Mutations in an antibody Fv directed at a LuxR family transcriptional regulator

A helical glutamate stood out on the target, a bacterial LuxR family transcriptional regulator: four residues of the starting antibody's CDR-H2 loop converged on it. Binding effects and structures described here were all computed, and none was measured.

Target sequence: MDQEKKHKLKQEYKQTPQPMGIFRLRNLVNHKILVGSSTSLDKKFNGLQMSLDSGVYPSKDLIRDWTEYGRESFVFEILDELEPRDVPDYQVKADLKALEELWLEKLKPFEERGYNWKNKNKYMAK

Starting Fv: VH: EVKLLESGGGLVKPGGSLKLSCTASGITSGLSMMSWVRQIPEKRLEWVASITTRGTPFYPDSVAGRFTISRDNVRNILYLQMSSLRSEDTALYYCARGALMIYWGQGTLVTVSS VL: DIVMTQAAFSNPVTLGTSASISCRSTKSVVLYDGTDALYWYLQKPGQSPQLLIYQLTKRASGVPNRFSSSGSGTDFTLRISRVEAEDVGVYYCAQSYTGKITFGGGTKLEIK

Residues are numbered sequentially along each chain. The heavy chain met that glutamate, target E68, along with nearby Y69 and E72 and the loop residues L28 and V29. The light chain covered target strand residues including R24, R26 and H31, and reached target R113. Each mutant was made from and compared with the reference, the best design up to that point, initially the starting Fv.

1. Light-chain Y32E scored about level with the reference and was not kept. In CDR-L1, the tyrosine had rested against target R113 and hydrogen-bonded to its backbone. Glutamate kept the packing and replaced the hydrogen bond with a salt bridge to R113, apparently an even exchange.

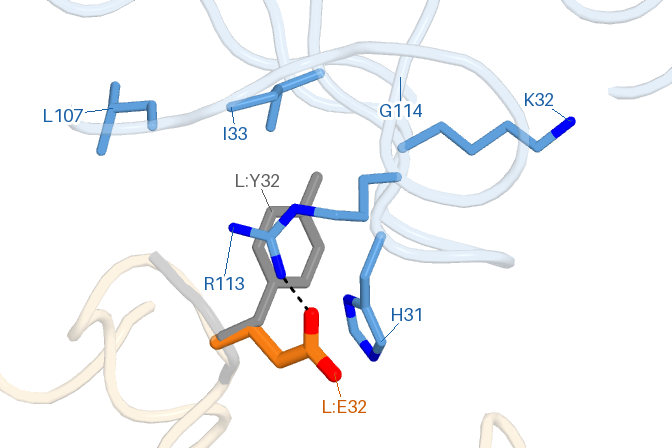
Light-chain Y32E near target I33, L107 and R113, with the old side chain in gray, the new one in orange and target residues in blue. In every panel, a dashed line is a polar contact in that particular model; the text follows the consensus of the predictions, so the two can differ.

2. Heavy-chain T53N/T56V was a poorer predicted binder. In CDR-H2, asparagine 53 preserved the hydrogen bonds to the backbone of target T67 and E68, but valine 56 lacked the hydroxyl to bond with E68. Heavy-chain A99 also lost its packing against target L28 and its hydrogen bond to S73. The missing hydroxyl was a plausible cause, although neither mutation was tested alone.

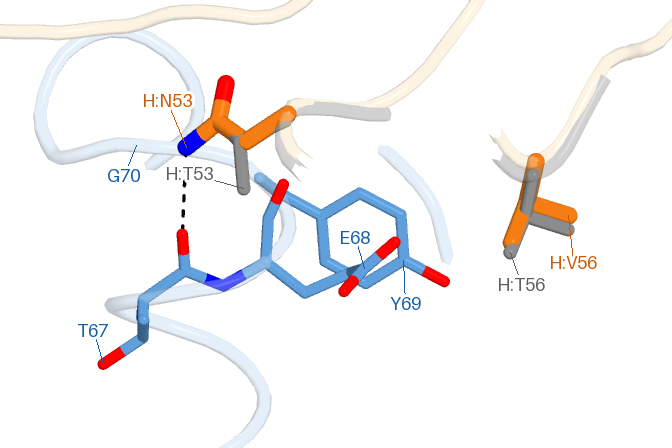
Heavy-chain T53N/T56V beside target T67, E68 and Y69.

3. Heavy-chain L100G/light-chain L31H scored far below the reference. The leucines, in CDR-H3 and CDR-L1, had lain against target L28 and H31, respectively. The mutant could not be placed reliably on the target, so lost nonpolar packing at either site was only a possible explanation.

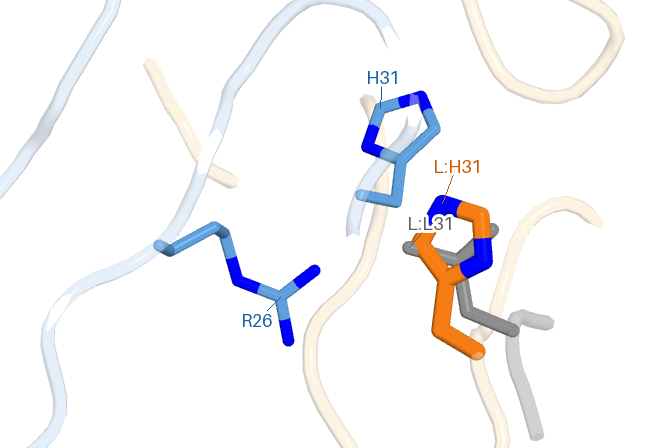
Light-chain L31H with target R26 and H31.

4. Light-chain D33Y was predicted to weaken binding. This CDR-L1 aspartate had formed salt bridges with both target R24 and R26. No dependable model of the new complex emerged, but a neutral tyrosine could not supply the charge that had probably suited this arginine pair.

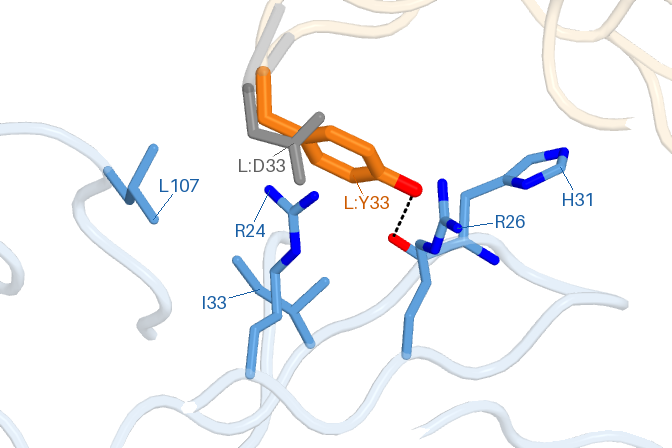
Light-chain D33Y near target R24, R26 and I33.

5. Light-chain A37G gave a much poorer predicted binder. The CDR-L1 alanine had only grazed target H31, and the mutant's placement was uncertain, so the contacts did not explain so large a drop. Removing the methyl group may have left a gap or loosened the loop.

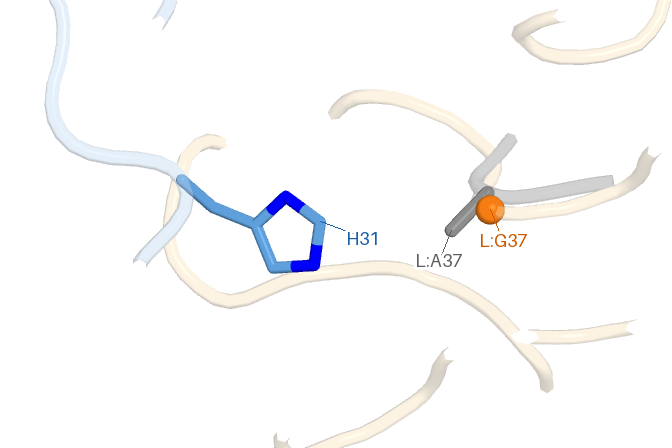
Light-chain A37G, laid onto the earlier design's pose, beside target H31.

6. Heavy-chain R97Y/light-chain Y32I was predicted to weaken binding greatly. The CDR-H3 arginine had formed a salt bridge with target E72, while the light-chain tyrosine had engaged target R113. Losing the charge pair was a likely cost, but the new contacts could not be established or the two effects separated.

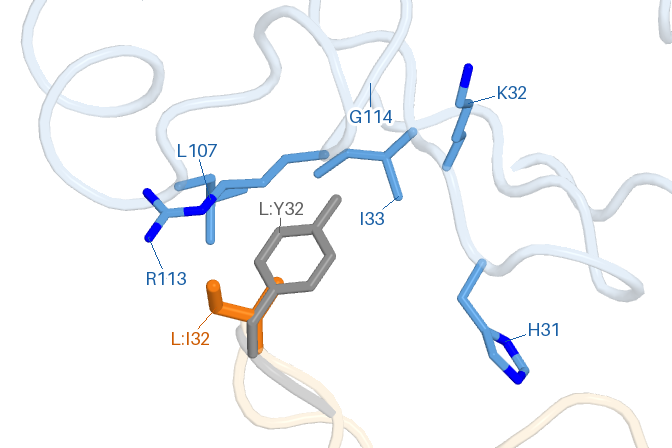
Light-chain Y32I near target I33, L107 and R113.

7. Light-chain Y32R/D33F scored far below the reference. It removed the aspartate that had paired with target R24 and R26 and put a positive charge at the position facing target R113. The binding geometry was unresolved, but a more positive CDR-L1 was presumably a poor match for this basic surface.

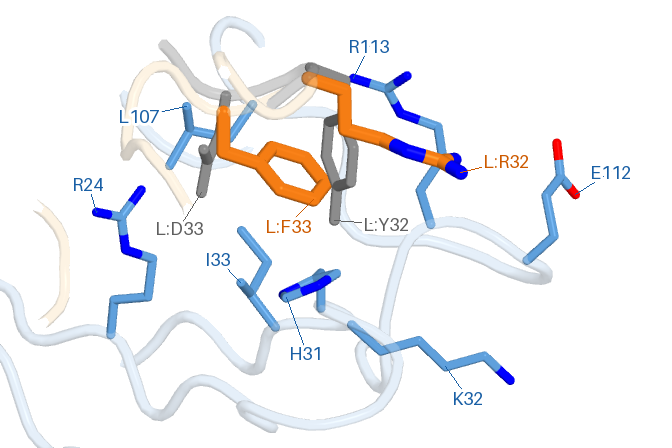
Light-chain Y32R/D33F with target R24, I33 and R113.

8. Heavy-chain T52E/light-chain Y32D was a far poorer predicted binder. The CDR-H2 threonine had hydrogen-bonded to target E68 and packed against E68 and Y69, so a glutamate there risked charge repulsion. Tolerance of light-chain Y32E beside target R113 cast more suspicion on T52E, although Y32D was not tested alone and the mutant yielded no trustworthy complex.

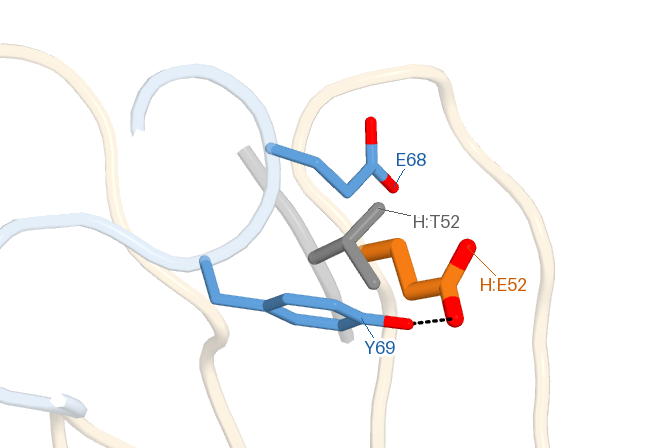
Heavy-chain T52E beside target E68 and Y69.

9. Light-chain A37I was predicted to strengthen binding and became the reference. Isoleucine packed against target H31, which alanine had scarcely reached. Contacts shifted elsewhere too, with hydrogen bonds both gained and lost. The rising order of glycine, alanine and isoleucine suggested that nonpolar bulk here filled useful space beside the histidine ring.

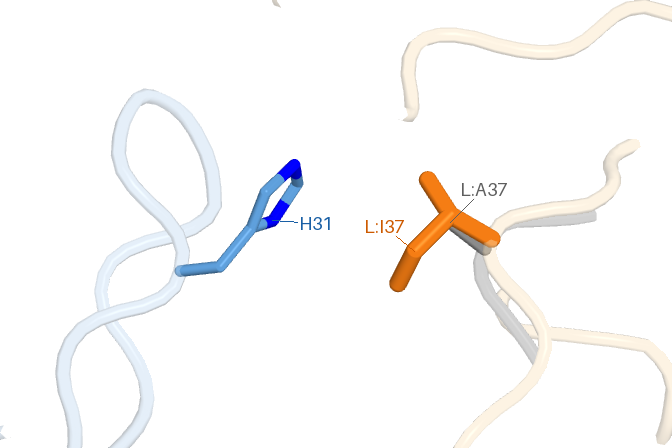
Light-chain A37I next to target H31.

10. Heavy-chain A99L scored below the reference, which now carried light-chain I37. The CDR-H3 alanine had fitted against target L28 and S73, whereas leucine met L28 and V29. Heavy-chain M33 lost its own contact with target V29, suggesting that the larger side chain displaced existing packing.

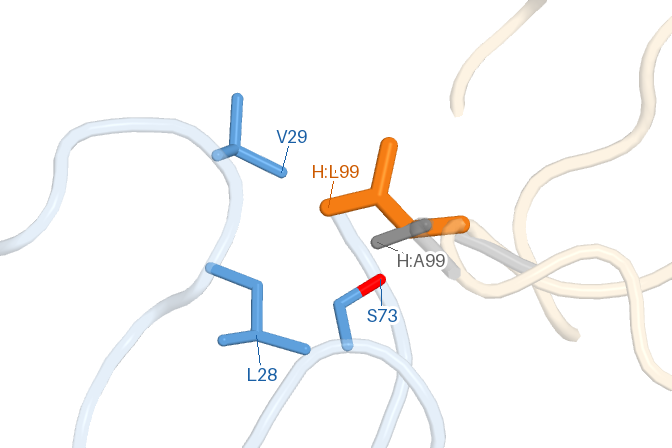
Heavy-chain A99L among target L28, V29 and S73.

11. Heavy-chain M33I/light-chain T35V was a better predicted binder, and both mutations were carried forward. In CDR-H1, isoleucine retained methionine's contacts with target V29 and Y69. In CDR-L1, valine stayed against target R26 but gave up threonine's hydrogen bond to it. The contacts did not account for the gain, which might have reflected the stiffer isoleucine, easier burial of valine, or both.

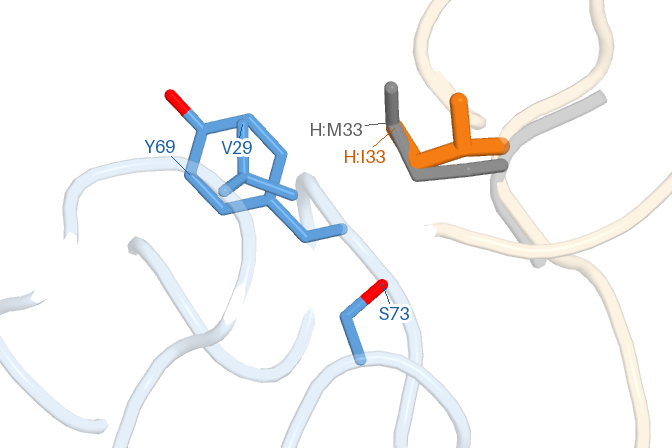
Heavy-chain M33I with target V29, Y69 and S73.

12. Heavy-chain T53V/light-chain Y32F scored above the reference and replaced it. Valine lost threonine's side-chain hydrogen bonds but kept the backbone bond to target E68 and the packing against Y69. Phenylalanine lost the hydrogen bond to target R113, remained against that residue and added contact with target I33. Both hydroxyls thus appeared dispensable, though neither mutation could be credited separately.

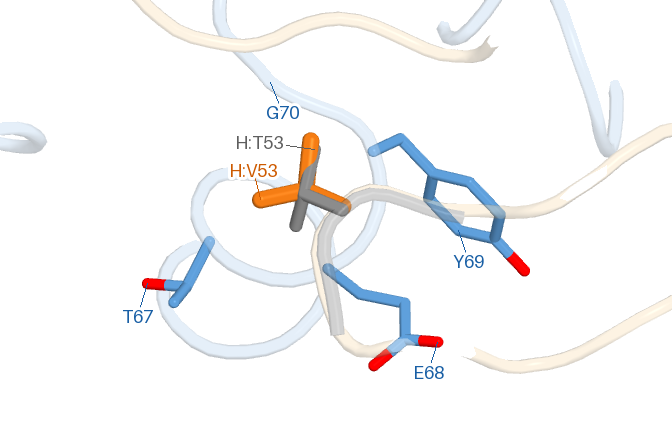
Heavy-chain T53V near target T67, E68 and Y69.

13. Heavy-chain S32R/V53H was predicted to weaken binding sharply. The CDR-H1 arginine formed a salt bridge with target E72, which serine had only brushed, but heavy-chain S29 lost its hydrogen bond and packing there. Histidine kept the backbone bond to target E68 while losing valine's contact with Y69. These losses may have outweighed the new charge pair.

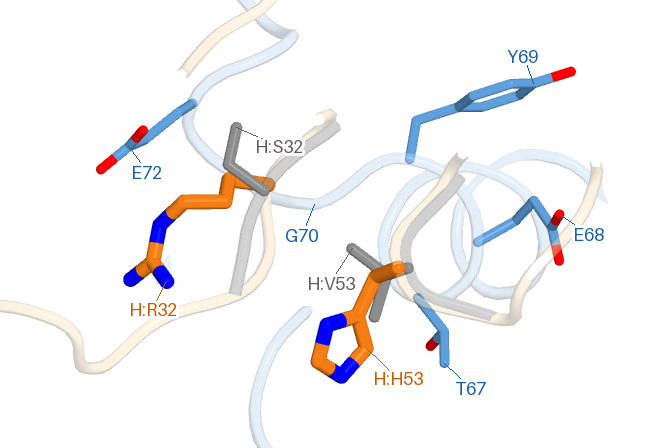
Heavy-chain S32R/V53H beside target E68, Y69 and E72.

14. Heavy-chain R54W/light-chain S96G made a poorer predicted binder. In CDR-H2, tryptophan kept arginine's contacts with target T67 and E68 and also reached R64. In CDR-L3, glycine lost the backbone hydrogen bond to target H31. Greater loop flexibility or the removal of a positive charge near target E68 could have been responsible.

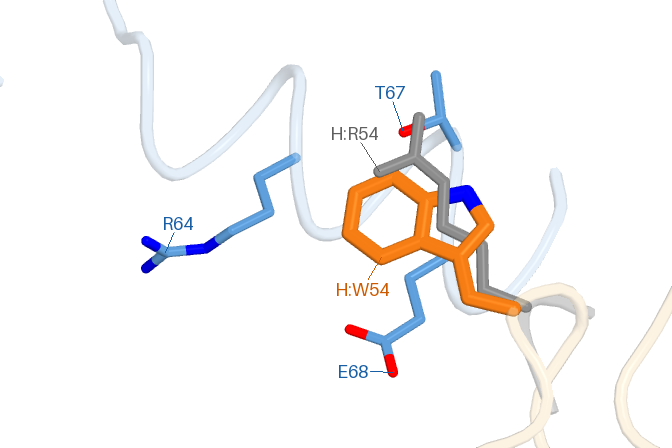
Heavy-chain R54W with target R64, T67 and E68.

Mutant 12 was the best design overall, carrying heavy-chain M33I/T53V and light-chain Y32F/T35V/A37I. It was a far better predicted binder than the starting Fv, and its interface was modelled with confidence.

Final Fv: VH: EVKLLESGGGLVKPGGSLKLSCTASGITSGLSIMSWVRQIPEKRLEWVASITVRGTPFYPDSVAGRFTISRDNVRNILYLQMSSLRSEDTALYYCARGALMIYWGQGTLVTVSS VL: DIVMTQAAFSNPVTLGTSASISCRSTKSVVLFDGVDILYWYLQKPGQSPQLLIYQLTKRASGVPNRFSSSGSGTDFTLRISRVEAEDVGVYYCAQSYTGKITFGGGTKLEIK

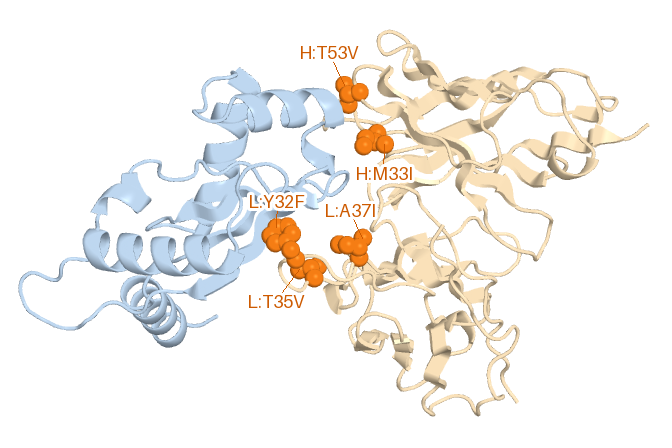
The final complex, with the target in pale blue, the Fv in pale orange and side chains that differ from the start as orange spheres.

For this target, the predictions favored complementary charges surrounded by well-fitted nonpolar side chains. Light-chain D33 paired with target R24 and R26, and heavy-chain R97 with target E72. Small hydroxyl-bearing residues supplied hydrogen bonds, heavy-chain T52 and T56 to target E68 and heavy-chain S29 to target E72. The clearest single gain was light-chain I37, which joined light-chain L31 and the backbone of S96 around target H31. Heavy-chain I33 and V53 and light-chain F32 and V35 were favored in the pairs tested, while heavy-chain A99 and L100 covered target L28. The predictions disfavored replacing the salt-bridging residues with aromatics, introducing glycine at the interface and enlarging heavy-chain A99 to leucine. Less certainly, because the evidence came from double mutants, they also disfavored an acid facing target E68 and bulky polar residues at heavy-chain positions 32 and 53.